Interviewer: Which surface does this nanobody cover on its target, a bacterial thioredoxin-like fold domain-containing protein?

The target sequence is: MGLVKLFIKNRCPRCPHAKQIGKELKAAGFKVQEYDVETPEGLAEASFYSVQATPTFIIEDLQENMLADFRGVVPSVQQIQNLLCPTAGRSN

The starting nanobody is: QVQLVESGGGLVQPGRSLRLSCAASGYDIRYINMAWYRQAPGKQRELVASIASSGSTDYADSVKGRFTISRDNGKNTVYLQMNSLKPEDTAVYYCNVRYGPYWGQGTQVTVSS

The predicted pose of the binder on its target:
């Protein structure tokens, strides 16, 4: 399928909502990795993706190609599902 | 349902211009890396141009300086402006999420006298 990378921190007003979206994605069968940008490991990952706002969602395929990035915003589960598991809409 | 609809192709003489459009639904292209690809008969599909969510663009060497990718987030549409067209540009052109697995029918571009 693909991978969702979720970047968060403490004292982040929208991060509780982002974590809930992450939980829903996991329940739907998607792989979600959470990174706390206030840890050395999370900061290193955030630096690689040039993350400067929280929450940030990075959406990748299985080959680690970036499909989309939601920086400083919380996407819906449906928006992420459309990217990683598009319904077969073959009518055009 | 996700749909990407390509349009704007046609038959044109060498040296002329065309503008391709890709209207998206089910995607919000503001956040998505989008690309144009093309496939000539008997050849593999190749990347032509891409535009990242940031606005950063990249082009195949064969089209640099002649083609411009752009988008209008308000219309949820991606464009490919193709100037100084050559017979070698003849192909079916497709838009897609960059690295996306699903392809529409595309739009035929034919450059011939």
């Amino acid at each position: 399928m693909g991978l969702v990378k979720l970047f968060i921190k403490n004292r982040c007003p929208r991060c509780p909502h982002a974590k809930q979206i992450g939980k829903e994605l996991k329940a739907a069968g998607f792989k979600v990795q959470e990174y706390d940008v206030e840890t050395p490991e999370g900061l290193a990952e955030a630096s690689f993706y040039s993350v400067q706002a929280t929450p940030t969602f990075i959406i990748e395929d299985l080959q680690e190609n970036m499909l989309a990035d939601f920086r400083g915003v919380v996407p819906s589960v449906q928006q992420i599902q459309n990217l990683l598991c598009p319904t077969a809409g073959r009518s055009n | 349902q996700v749909q990407l609809v390509e349009s704007g192709g046609g038959l044109v003489q060498p040296g002329r211009s065309l503008r391709l459009s890709c209207a998206a639904s089910g995607y919000d292209i503001r956040y998505i890396n989008m690309a144009w690809y093309r496939q000539a008969p008997g050849k593999q599909r190749e990347l032509v141009a891409s535009i990242a969510s940031s606005g950063s663009t990249d082009y195949a060497d064969s089209v640099k300086g002649r083609f411009t990718i752009s988008r209008d987030n308000g219309k949820n549409t991606v464009y490919l402006q193709m100037n100084s067209l050559k017979p070698e540009d003849t192909a079916v052109y497709y838009c897609n999420v960059r690295y996306g697995p699903y392809w529409g029918q595309g739009t035929q571009v034919t450059v011939s006298s």

Designer: It covers a strand, a neighbouring helix and the loops around them. The structures and outcomes here are all computed, with each variant judged at its predicted interface, and nothing is measured. Numbering runs sequentially along each chain, without an antibody scheme.

In CDR1, the binder's Y31 and N33 make backbone hydrogen bonds with D69 and L67 of the target strand, while Y27 and I32 rest against L83 in the target helix. From CDR2, S53 hydrogen-bonds to target D69. From CDR3, V97 meets target L67 and L83, and Y99 and Y102 reach the target's loops.

Interviewer: What happens with Y99A, in CDR3?

Designer: It scores far below the starting design. The tyrosine lies against N65 in a target loop, and with alanine the prediction finds no reliable placement for the binder. A methyl group offers little of the ring's broad surface, which may be what this loop needs.

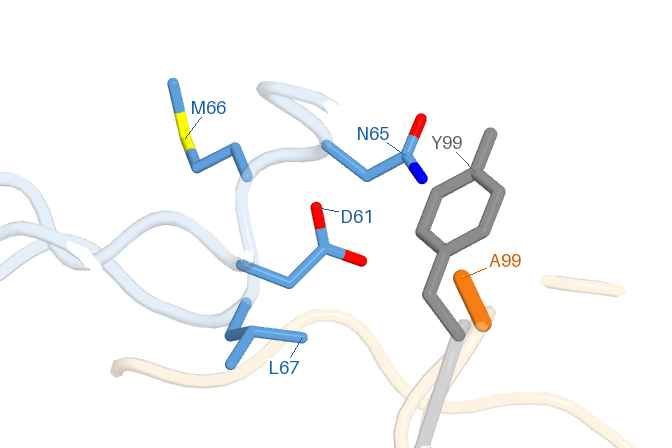
Y99A near target D61, N65, M66 and L67, with the old side chain in gray, the new one in orange and target residues in blue. Only one of the repeated predictions is pictured each time, with dashes for its possible hydrogen bonds; a bond that most other predictions lack is treated as absent in the text.

Interviewer: How about D28L, in CDR1?

Designer: That variant underperforms the start in silico. The aspartate only grazes Q79 on the target helix, yet with leucine the docking becomes uncertain. So light a contact does not explain the result. Perhaps a small, charged residue suits the loop better than a hydrophobic one.

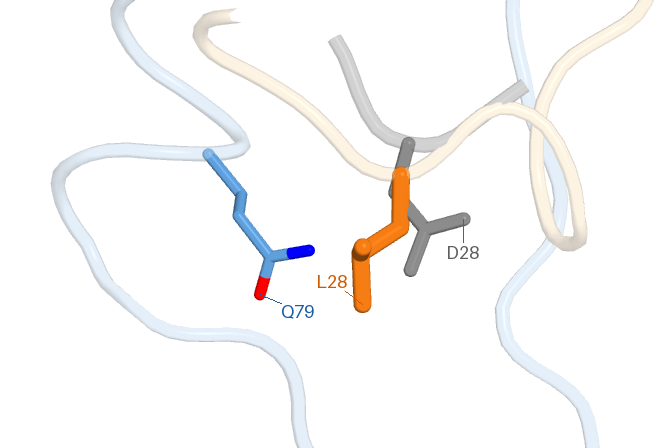
D28L beside target Q79.

Interviewer: And I32F, in the same loop?

Designer: It comes out far behind the start in the prediction. Isoleucine makes a hydrophobic contact with target L83, whereas phenylalanine yields no dependable arrangement. Both are nonpolar, so shape is the likely issue: a rigid ring may not fit between the target's helix and strand.

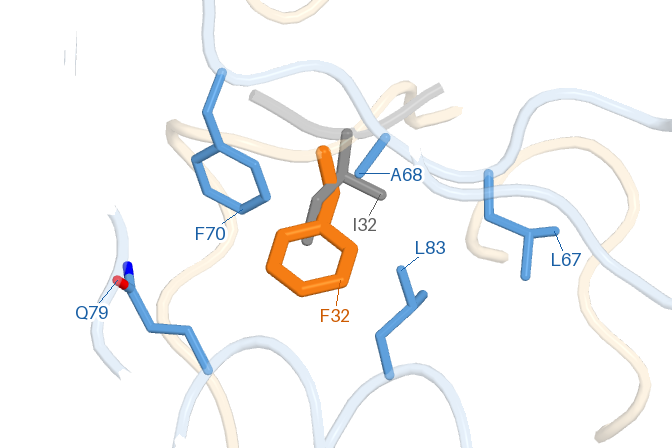
I32F among target L67, A68, F70, Q79 and L83.

Interviewer: What does the neighbouring N33I do?

Designer: It is expected to hurt badly relative to the start. The asparagine hydrogen-bonds to the backbone of target M66, and its own backbone pairs with target L67. With isoleucine, the complex is no longer modelled convincingly. Its side chain cannot hydrogen-bond, so it would probably leave a target backbone group without a partner.

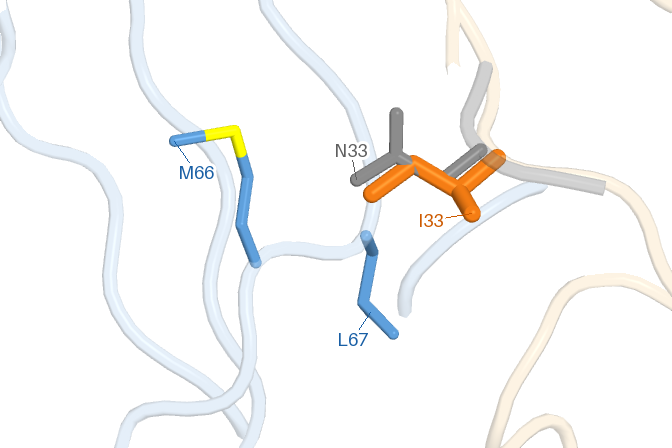
N33I next to target M66 and L67.

Interviewer: Where does D58N, in CDR2, land?

Designer: It scores above the start and becomes the best design so far. Neither aspartate nor asparagine touches the target consistently here, although the binder's I32 gains a contact with A68 on the target strand. The substitution removes a negative charge while keeping nearly the same shape. Any benefit appears indirect, and the contacts do not reveal its cause.

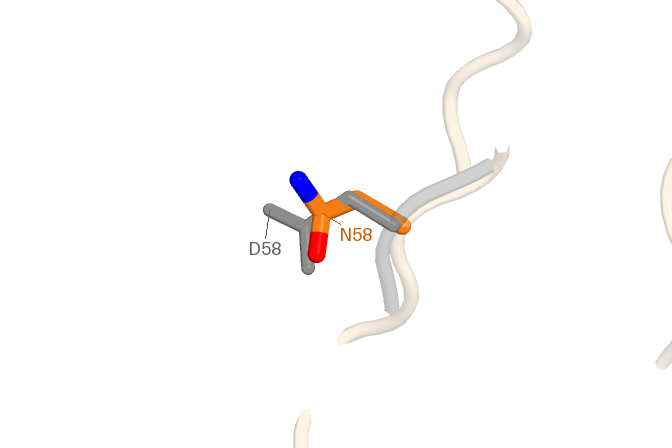
D58N, with no target residue near enough to be drawn.

Interviewer: With D58N carried forward, what about Y99Q?

Designer: This falls far below the best design so far. The tyrosine's contact with target N65 gives way to an unsettled complex. Glutamine has more reach than alanine and can hydrogen-bond, but apparently that does not replace a flat aromatic face.

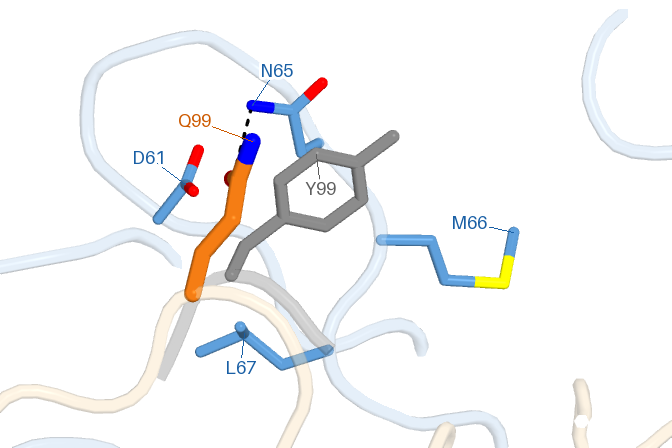
Y99Q near target D61, N65, M66 and L67.

Interviewer: How does Y102W, also in CDR3, compare?

Designer: It underperforms the D58N design in silico by a wide margin. In that design the tyrosine sits against P86 and A88 in the loop after the target helix. With tryptophan, no trustworthy binding mode emerges. It preserves aromatic character, but its fused rings may take more room than this loop allows.

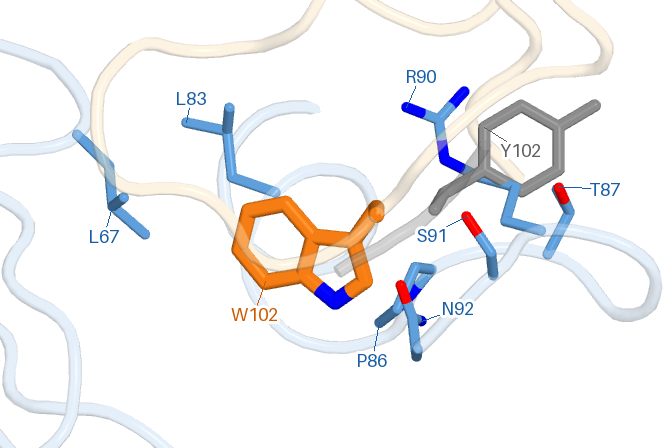
Y102W with target L67, L83, P86, T87 and nearby residues.

Interviewer: What is the prediction for N33R?

Designer: It comes out well behind the best design so far. The binder's position becomes doubtful, so the asparagine's hydrogen bonds to target M66 and L67 cannot be counted on. Arginine can donate hydrogen bonds, but from the end of a much longer chain. That suggests the reach of the polar group matters this close to the target backbone.

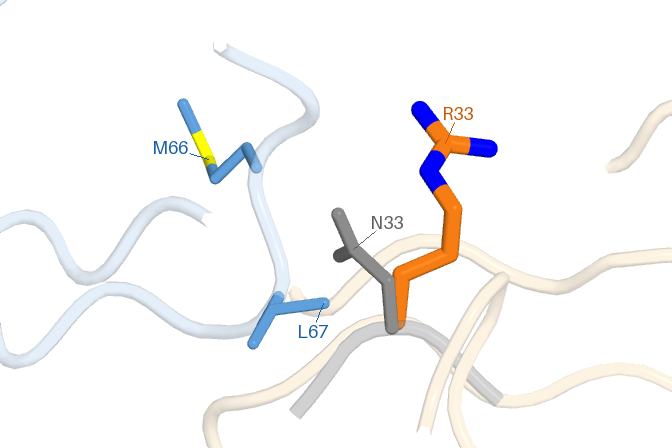
N33R laid onto the earlier design's pose, beside target M66 and L67.

Interviewer: And Y99N?

Designer: Against the D58N design, it is expected to hurt considerably. Where tyrosine leans on target N65, asparagine leaves the prediction without a clear fit. Its amide could in principle pair with that of N65, but like glutamine it seems a poor substitute for the ring.

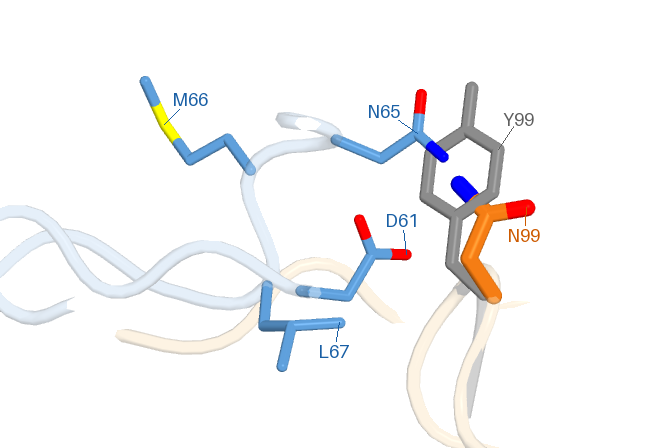
Y99N near target D61, N65, M66 and L67.

Interviewer: What about P101Y, further along CDR3?

Designer: The variant scores far below the best design so far. The proline nestles against target P86, and tyrosine gives no credible placement. Proline both restricts the backbone and supplies a compact nonpolar surface. Losing either feature, or adding so much bulk, could be responsible.

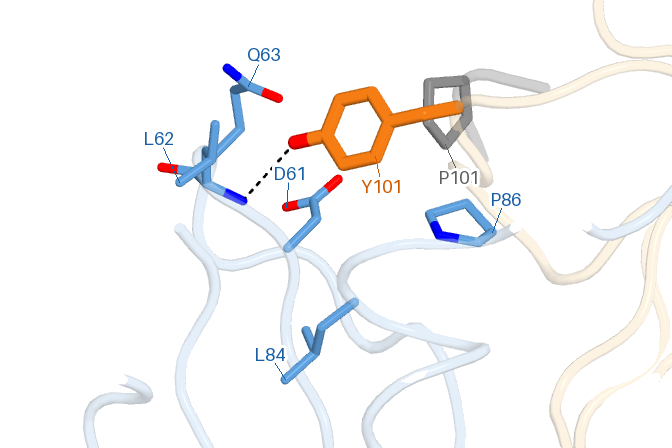
P101Y with target D61, L62, Q63, L84 and P86.

Interviewer: Back in CDR1, how does G26D fare?

Designer: It lands far behind the D58N design in the prediction. The glycine's backbone hydrogen-bonds to N82 on the target helix, while the aspartate variant has no reliable docking. Glycine can take backbone angles that other residues find costly, so a side chain may distort this part of the loop.

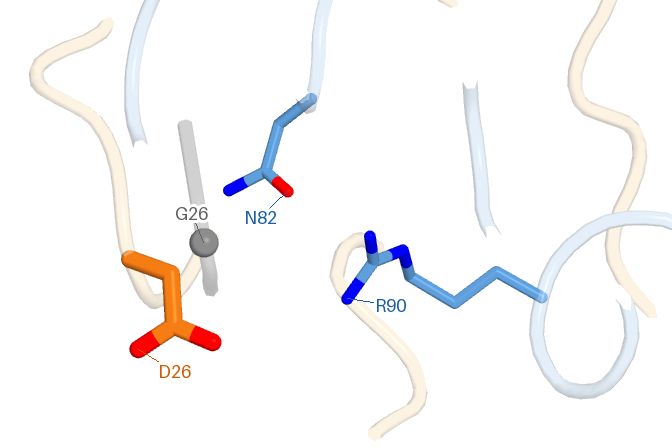
G26D near target N82 and R90.

Interviewer: And the opposite charge, G26R?

Designer: It also underperforms the best design so far heavily in silico. Again the complex is uncertain, and with it the backbone bond to target N82. Since both charges fare poorly, the sign is unlikely to be the issue, and glycine's small size or flexibility is the better guess.

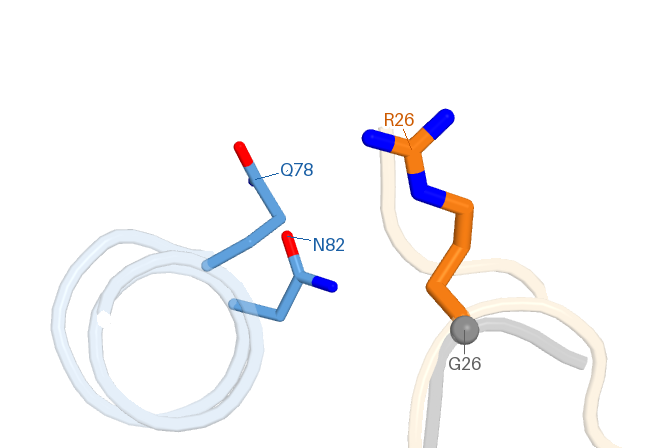
G26R near target Q78 and N82.

Interviewer: What does Y99R give?

Designer: A result far below the D58N design. Arginine has length and a flat, charged tip, but the prediction cannot settle on a complex that replaces the tyrosine's contact with target N65. Alongside alanine, glutamine and asparagine, this points to a need for the ring, though it does not separate the ring from its hydroxyl.

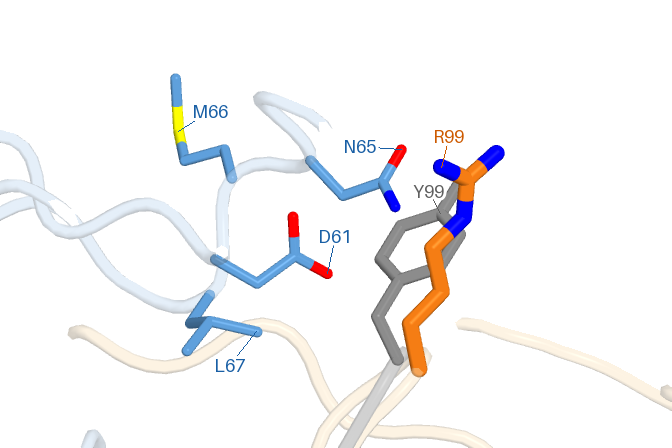
Y99R laid onto the earlier design's pose, near target D61, N65, M66 and L67.

Interviewer: How about D28H?

Designer: It is expected to hurt greatly compared with the best design so far. The aspartate's glancing contact with target Q79 is replaced by a poorly defined interface, and again the contacts explain little. Histidine and leucine both add size and remove the negative charge, so either property may matter, possibly for the shape of CDR1.

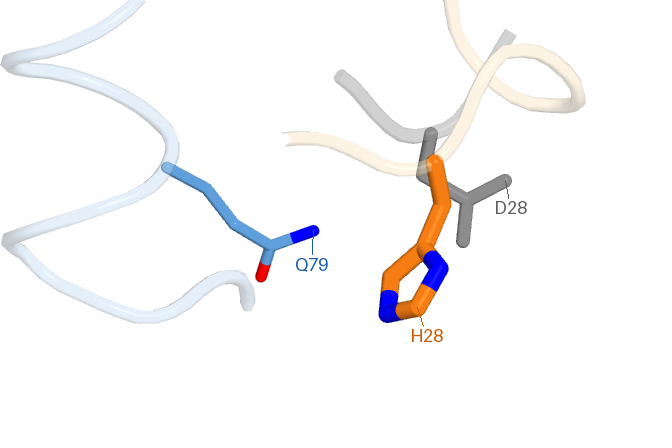
D28H beside target Q79.

Interviewer: What happens with Y102V?

Designer: It outperforms the D58N design in silico by a large margin and becomes the best design so far. Valine keeps the tyrosine's contacts with target P86 and A88, and the main changes are elsewhere. At the binder's N-terminus, Q1 now rests against target G89, and V2 forms backbone hydrogen bonds with target T87 and G89. Meanwhile, the binder's V97 loses touch with target L67 and L83.

A plausible reading is that the smaller side chain lets the target loop lie along the start of the nanobody, and that this outweighs the lost packing. It would also fit the poor showing of the bulkier tryptophan.

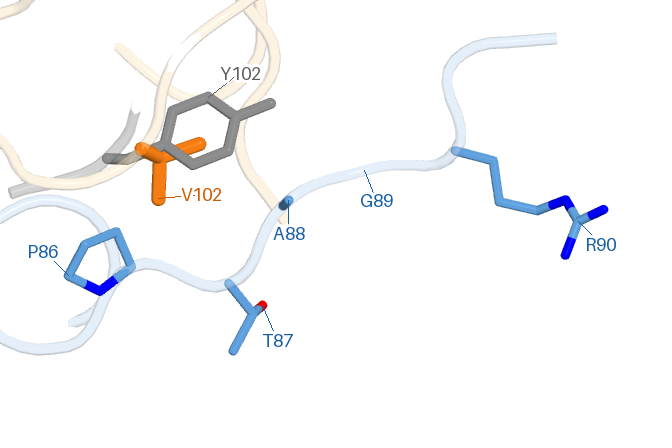
Y102V with target P86, T87, A88, G89 and R90.

Interviewer: With both D58N and Y102V in place, what about G26N?

Designer: It comes out far behind that design in the prediction. Asparagine keeps the backbone hydrogen bond to target N82, and the binder's V97 regains target L67. However, the binder's V2 loses its contact with target P86 and its backbone bonds to T87 and G89. Keeping the local bond is evidently not enough. As may be true of aspartate and arginine, a side chain here seems to disturb its surroundings, in this case the nearby N-terminus.

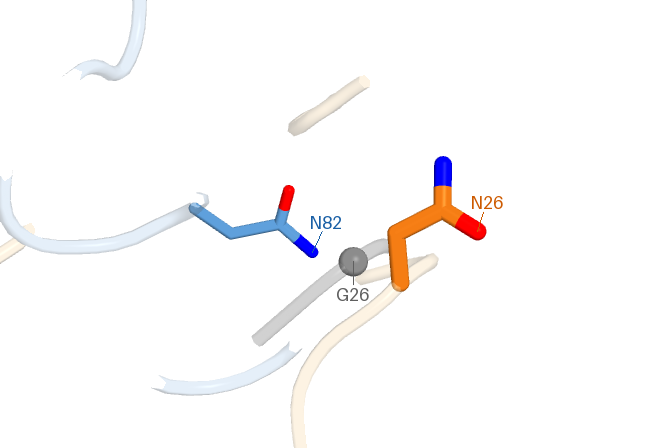
G26N beside target N82.

Interviewer: And N33W?

Designer: It scores far below the best design so far. Asparagine's hydrogen bonds with the backbone of target M66 and L67 give way to a complex the prediction cannot place with any assurance. Tryptophan has a donor, but on a bulky ring. Together with isoleucine and arginine, it suggests that this site wants a side chain that is both short and polar.

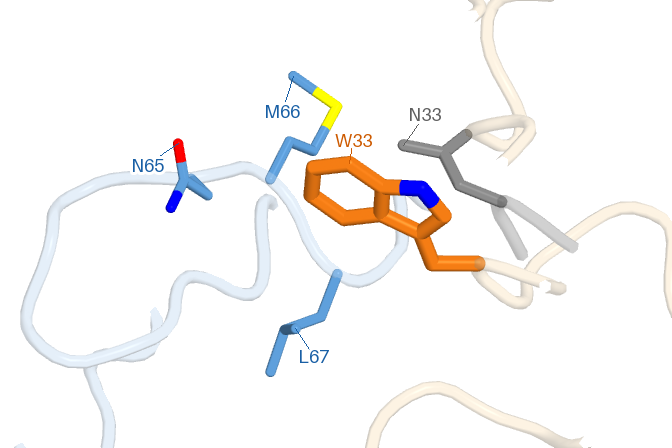
N33W near target N65, M66 and L67.

Interviewer: Which design is best overall?

Designer: D58N+Y102V, which scores far above the start and has a confidently predicted interface.

Its sequence is: QVQLVESGGGLVQPGRSLRLSCAASGYDIRYINMAWYRQAPGKQRELVASIASSGSTNYADSVKGRFTISRDNGKNTVYLQMNSLKPEDTAVYYCNVRYGPVWGQGTQVTVSS

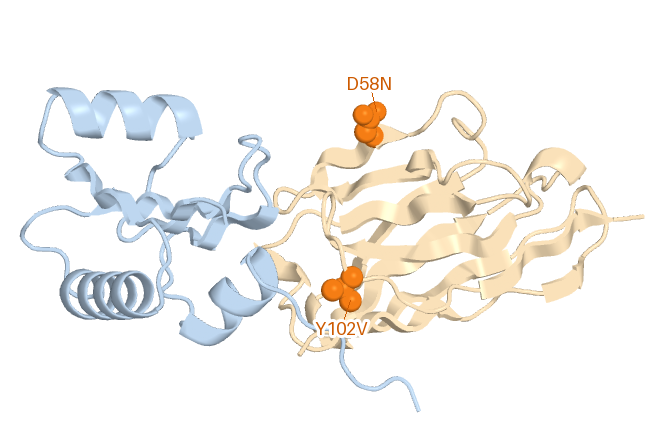
The whole final complex, with the target in pale blue, the binder in pale orange and the side chains that differ from the start as orange spheres.

Interviewer: What does this target want from a binder?

Designer: The predictions favor a CDR1 that pairs with the target strand through the backbones of Y31 and N33, with the short amide of N33 reaching target M66. They favor the branched, nonpolar I32 against target A68 and L83, glycine at binder position 26 beside target N82, and aspartate at 28. The binder's Y27 on the helix, Y31 on target F70 and V73, and S53 on target D69 also carry contacts, though no variant tests them.

In CDR3, they favor tyrosine at 99 against target N65 and L67, proline at 101 against target P86, and a compact valine at 102, which appears to leave the binder's N-terminus room to pair with target T87 and G89. Away from the contact surface, asparagine is preferred to aspartate at binder position 58.

On the binder, the predictions argue against a side chain at 26, the loss of the ring at 99, and bulkier residues at 28, 32, 33, 101 or 102.